# Fitting a helical minibinder to an FHA domain

How can a rigid helix grip a surface made of strands and loops? Such a surface mixes oily side chains, charges and exposed backbone, and a binder must replace the water it displaces with suitable chemistry. Our target is an FHA domain-containing protein from Actinoplanes.

Target sequence: MNDQFRSPGGAPTTRPNPGATLRPIGTGESFELVVNEPLKLGRGSDNPKISRMLSPFTDVGREHALVILDNSGCVVVTDLDAANGTWVGGERMTSRSSRTVRLPAKLRLGKECFLTLVENPVGPVTDAS

Starting binder, 63 residues: MDALYRRFEEIEREFRSSGDRSRATLRRYRRALRRALSSAWAEGDDELFDLFVPLYEEVFRSA

Every structure and effect here comes from a computer prediction, and none has been confirmed by experiment. The starting binder, which the model cannot place confidently on the target, is our first working design. Each mutant is made from the working design and compared with it.

## 1. Positions 34, 37 and 49

What happens with R to Y at position 34, L to N at 37 and F to L at 49? The mutant is less likely to bind, by the model. Neither version docks convincingly, so contacts cannot explain the decline.

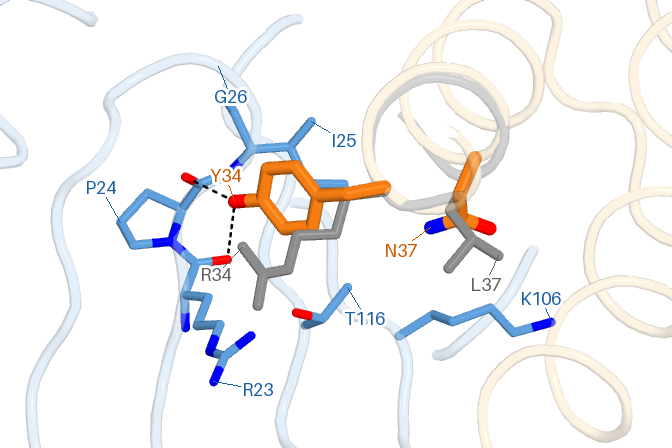
Swaps R to Y at 34 and L to N at 37 near target I25, G26 and K106, with the old binder laid onto the new pose (old side chains gray, new orange, target blue). Only one of the repeated predictions is pictured each time, with dashes for its possible hydrogen bonds; the text counts only contacts that most of the models share.

## 2. Positions 34, 46 and 57

Suppose we try R to H at position 34, D to S at 46 and E to Q at 57? The modelled interaction gets weaker. Three charged side chains are gone, but the placement remains too uncertain to interpret.

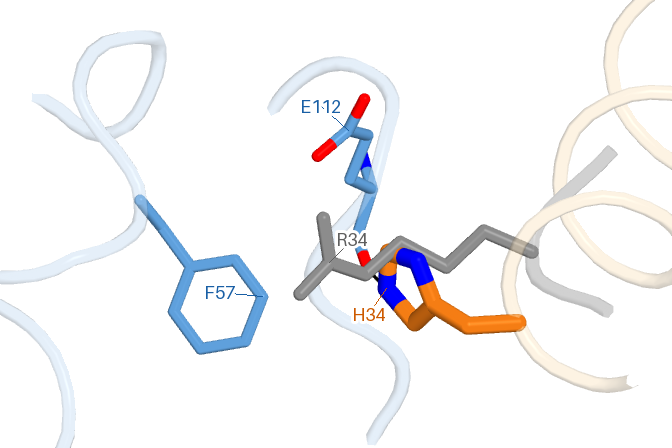
R to H at 34, with target F57 and E112.

## 3. Positions 34, 46 and 57

How about R to V at position 34, D to E at 46 and E to F at 57? Binding is less likely, by the model. The added hydrophobic groups bring no reliable pose, and the starting sequence stays.

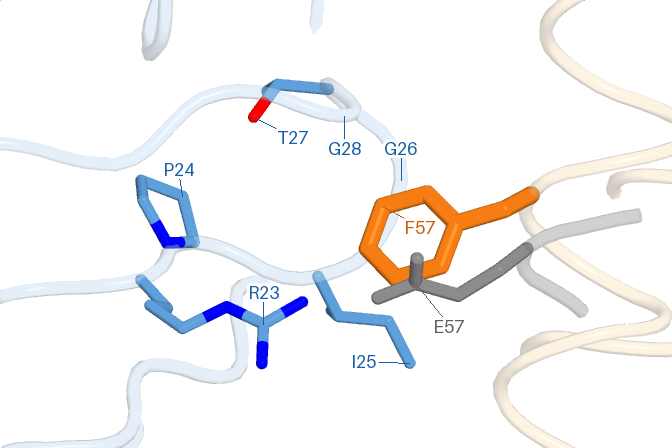
E to F at 57, with target R23 through G28.

## 4. Positions 42 and 56

What follows from A to D at position 42 and Y to A at 56? The modelled interaction gets stronger, and both swaps enter the working design. A definite pose appears: D42, on helix 2, forms a salt bridge with target R108, while A56, on helix 3, grazes target I25 and G26. Charge pairing and reduced bulk could each help, but this mutant cannot separate them.

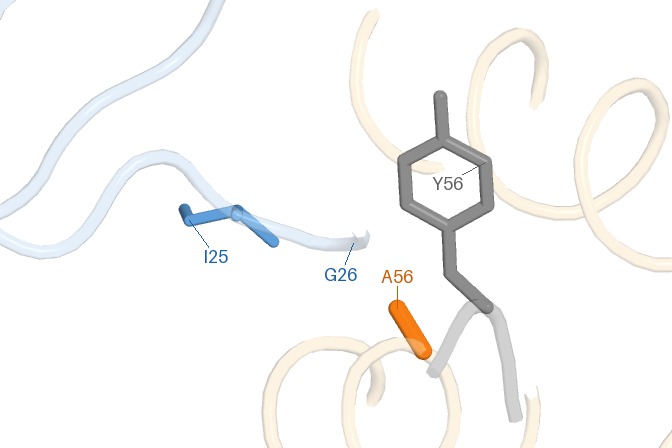
Y to A at 56, with target I25 and G26.

## 5. Position 53

What does V to Y at position 53 do? The binder becomes less likely to bind, by the model. V53, on helix 3, rested against target I25, and with tyrosine the pose turns uncertain. The ring may be too large for a spot that suits compact valine.

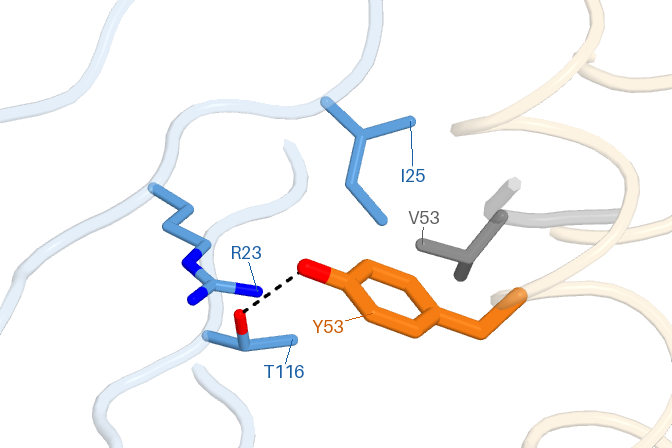
V to Y at 53, with target R23, I25 and T116.

## 6. Position 38

Does S to A at position 38 matter? The modelled interaction is about the same, so serine stays. Both small residues lie against target F114, suggesting the hydroxyl is dispensable at this stage. Elsewhere, binder W41 gains contact with target W87 and binder F60 with target G28, while binder R34 leaves target E112.

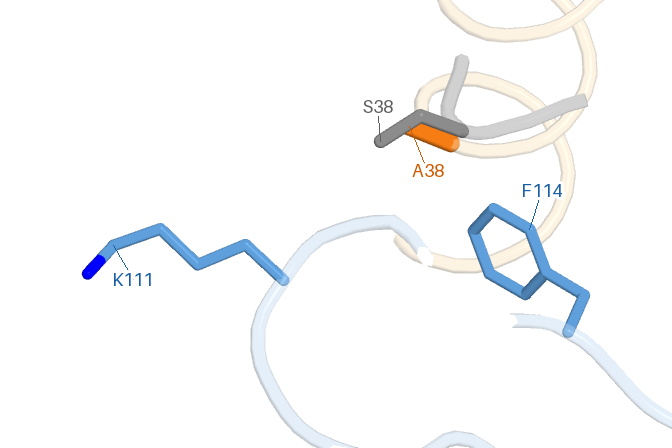
S to A at 38, with target K111 and F114.

## 7. Positions 14 and 57

What comes of E to R at position 14 and E to D at 57? The mutant is more likely to bind, by the model, and becomes the working design. Position 14, on helix 1, makes no lasting target contact either way. The shorter D57 keeps the hydrogen bond to the target's G26 backbone and trades packing on I25 for a salt bridge with target R23. Binder F60 also reaches target G28. These contacts may explain the gain, though neither swap is tested alone.

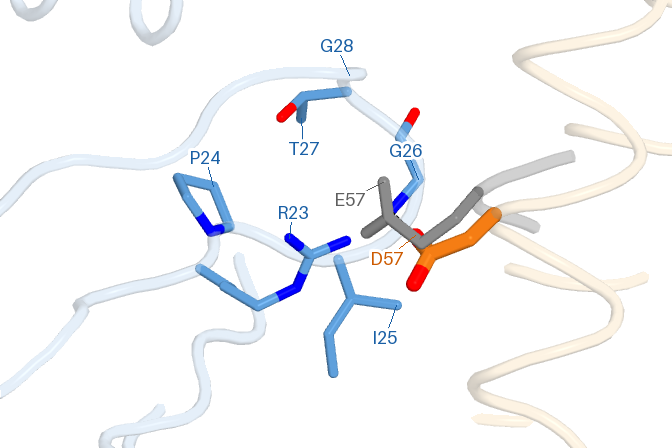
E to D at 57, with target R23 through G28.

## 8. Positions 37 and 56

Where do L to Q at position 37 and A to Y at 56 take us? The modelled interaction weakens, so neither is kept. Q37 meets target F114 as leucine did, Y56 presses more fully on target I25 and G26, and binder D46 gains a salt bridge with target K106. Extra contact is evidently not enough: a polar amide may suit F114 poorly, or tyrosine may crowd the loop.

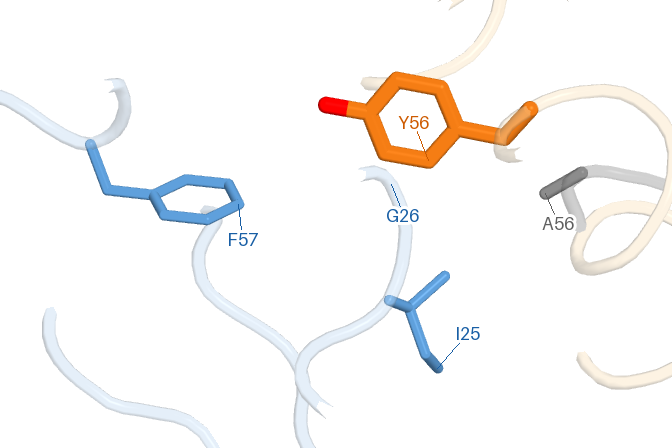
A to Y at 56, with target I25, G26 and F57.

## 9. Positions 37, 50 and 60

What if we combine L to S at position 37, D to H at 50 and F to E at 60? Binding becomes far less likely, by the model, and the pose is no longer dependable. L37 had covered target F114, D50 had paired with target K106, and F60 had lain along target G26 to G28. Disturbing any of these could contribute.

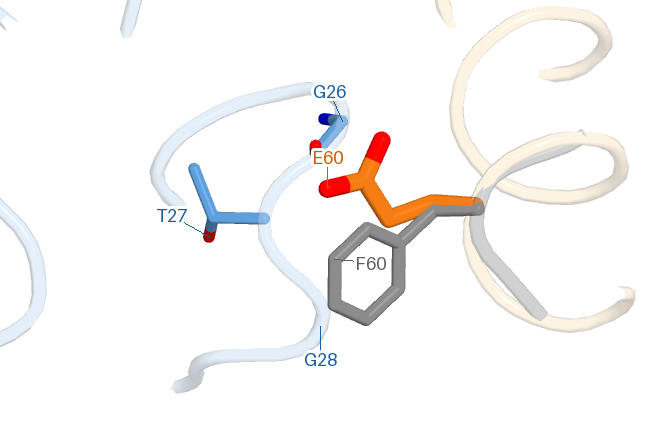
F to E at 60, with the mutant laid onto the earlier pose beside target G26, T27 and G28.

## 10. Positions 50 and 57

How does the binder take D to Y at position 50 and D to N at 57? The modelled interaction gets much weaker, with no trustworthy placement. These helix 3 aspartates had formed salt bridges with target K106 and R23, respectively. Neither replacement is charged, which suggests that at least one of those negative charges matters.

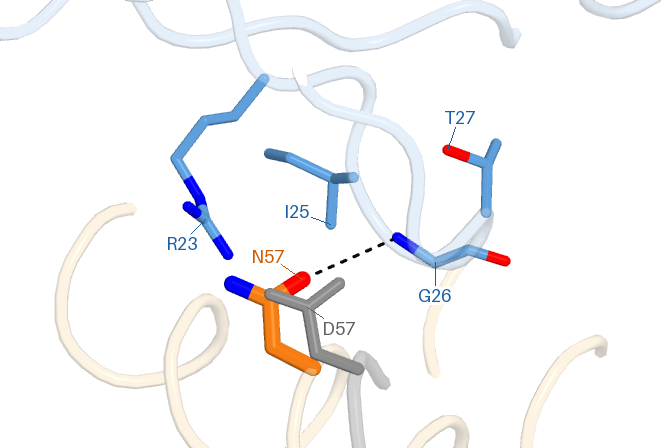
D to N at 57, with target R23, I25, G26 and T27.

## 11. Positions 56 and 60

What about A to V at position 56 and F to L at 60? This pair is less likely to bind, by the model, and is dropped. V56 packs against target I25, which alanine only brushed, while L60 keeps G26 but loses T27 and G28. Branched side chains may fit this loop awkwardly, though the two effects are entangled.

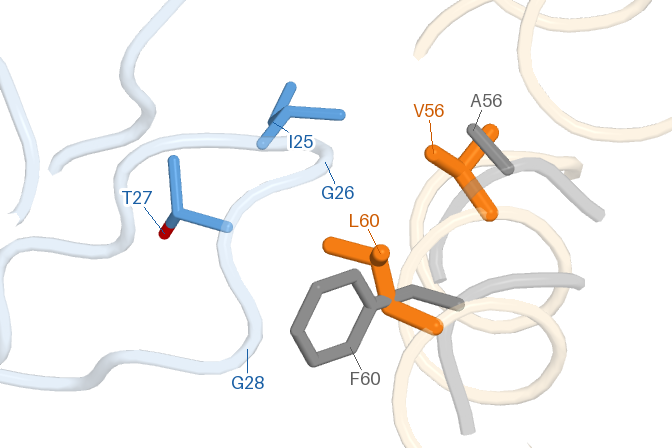
F to L at 60 and A to V at 56, with target I25 through G28.

## 12. Position 34

What does R to Y at position 34 do alone? The modelled interaction gets weaker, so arginine stays. R34, on helix 2, lay against target F57 and E112. Tyrosine keeps F57, adds F114 and hydrogen-bonds to the I25 backbone, but leaves E112. Losing contact with that glutamate may outweigh the additions.

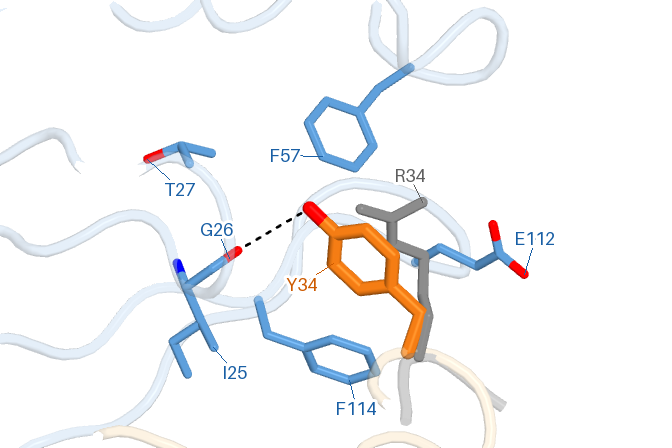
R to Y at 34, with target I25, F57, E112 and F114.

## 13. Positions 37, 38 and 60

How do L to V at position 37, S to A at 38 and F to M at 60 fare? Binding is less likely, by the model, and the pose becomes doubtful. L37 and S38 had both touched target F114, and F60 the G26 to G28 loop. Alanine at 38 was tolerated earlier, so suspicion falls on the shorter valine or the methionine.

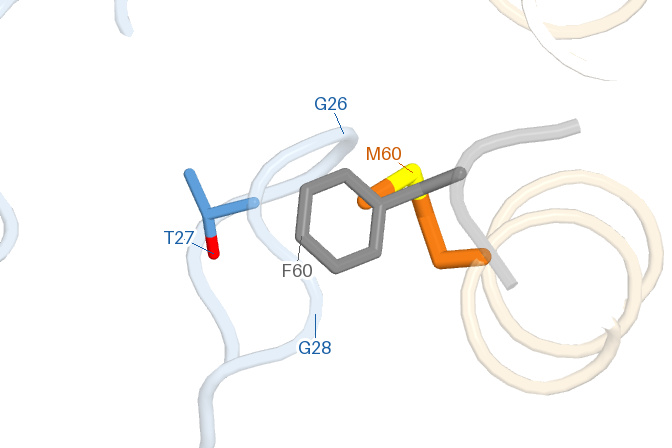
F to M at 60, with target G26, T27 and G28.

## 14. Position 60

And F to G at position 60, which removes the side chain? The modelled interaction gets stronger, and glycine joins the working design. Where the ring packed along target G26, T27 and G28, glycine makes only glancing contact. Perhaps the loop benefits from room, or from a more flexible helix end. Lost packing therefore seems an unlikely reason for the earlier setbacks involving this position.

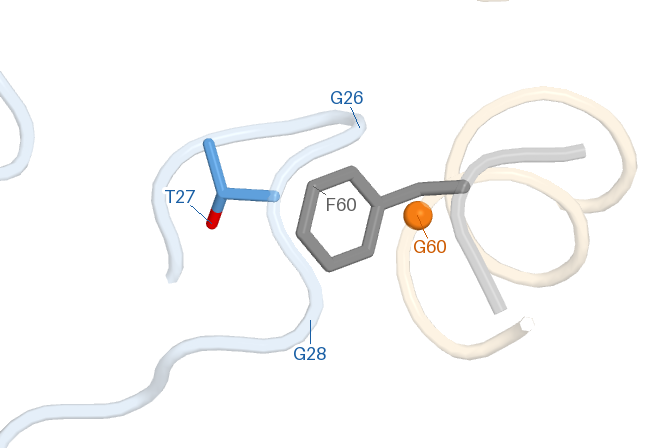
F to G at 60, with target G26, T27 and G28.

## 15. Positions 3, 34 and 47

What results from A to P at position 3, R to Y at 34 and E to R at 47? The mutant is more likely to bind, by the model, and all three carry forward. Positions 3 and 47 have no persistent target contact before or after. This time Y34 retains arginine's contacts with target F57 and E112, packs against G26, and hydrogen-bonds to the backbone of both I25 and G26. Glycine at 60 may let it settle differently than in mutant 12, but the accompanying swaps could also be responsible.

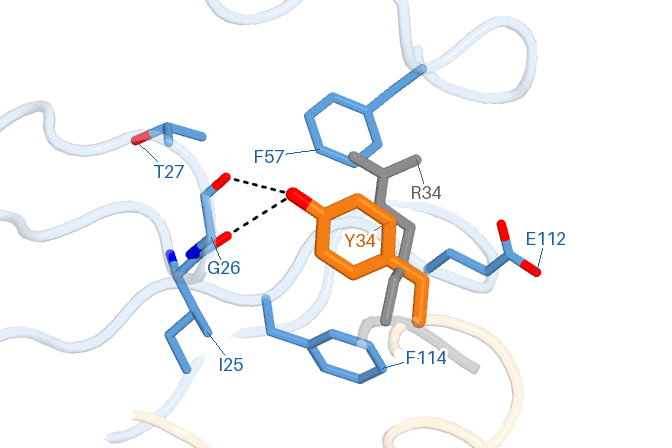
R to Y at 34, with target I25, G26, F57 and E112.

## 16. Position 38

What changes with S to Q at position 38? The modelled interaction weakens, and serine is retained. By now S38 hydrogen-bonds to the backbone of target K111, whereas glutamine lies against F114 without that bond. Since alanine was tolerated earlier, excess length may matter as much as the lost bond.

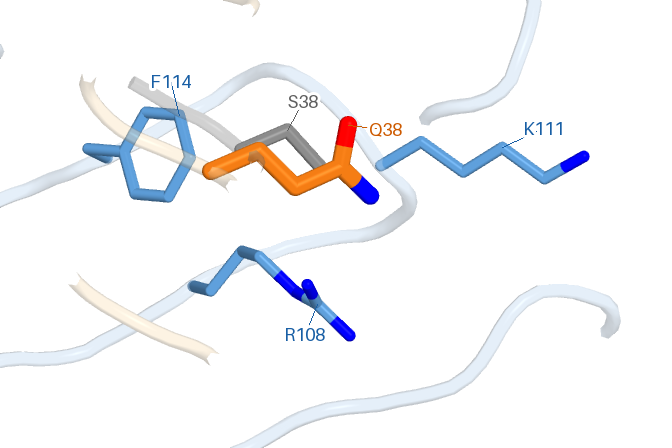
S to Q at 38, with target R108, K111 and F114.

## 17. Position 30

What is the effect of R to L at position 30? Binding becomes more likely, by the model, and leucine is adopted. On helix 2, R30 skimmed target G26 and P56, while L30 skims only G26. Binder S38 regains contact with target F114, but such small shifts do not clearly explain the gain.

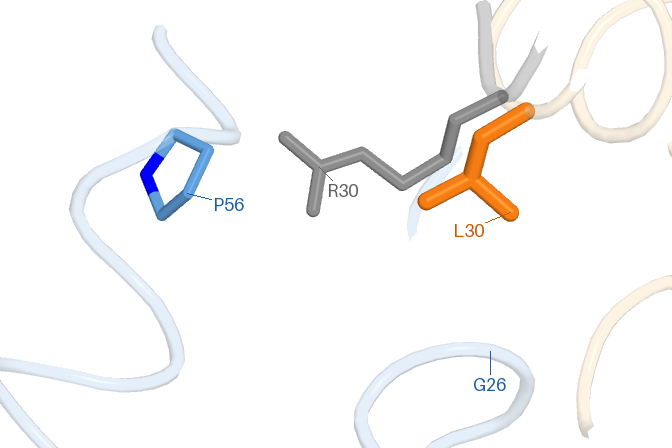
R to L at 30, with target G26 and P56.

## What this target wants

Mutant 17 is the best design overall. It has a confidently predicted interface and is far more likely to bind than the start, by the model.

Final sequence: MDPLYRRFEEIERRFRSSGDRSRATLRRYLRALYRALSSAWDEGDDRLFDLFVPLADEVGRSA

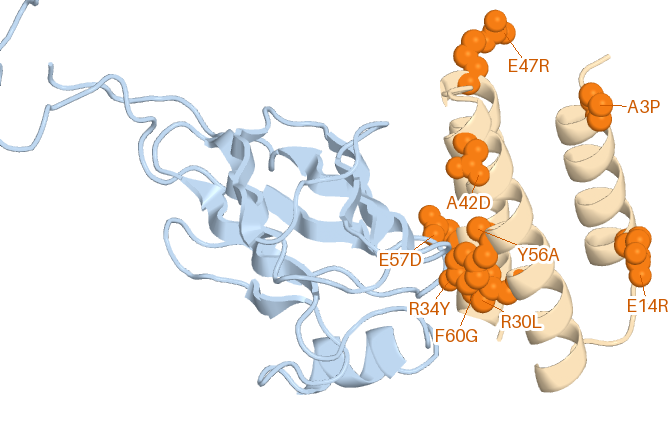
The final complex, with the target pale blue, the binder pale orange and side chains that differ from the start as orange spheres.

The predictions favor a hydrophobic core on helices 2 and 3. Binder L37 covers target F114, V53 meets I25, and F49 touches both of those and K106. The broad ring of binder W41, never swapped, spans target W87, G89, K106 to R108 and F114.

Around that core, they favor acids and backbone hydrogen bonds. Binder D42 pairs with target R108 and D50 with K106, while D57 bonds to the G26 backbone. A small serine at 38 reaches the target's K111 backbone. Tyrosine at 34 bonds to the I25 and G26 backbone, but appears useful only in some sequence contexts.

Beside the target's I25 to G28 loop, the predictions favor little bulk, with alanine at 56 and glycine at 60, and they prefer leucine to arginine at 30. They argue against tyrosine at 53, glutamine at 38 and neutralizing both 50 and 57. Every replacement of L37 also fared poorly, though always alongside other swaps.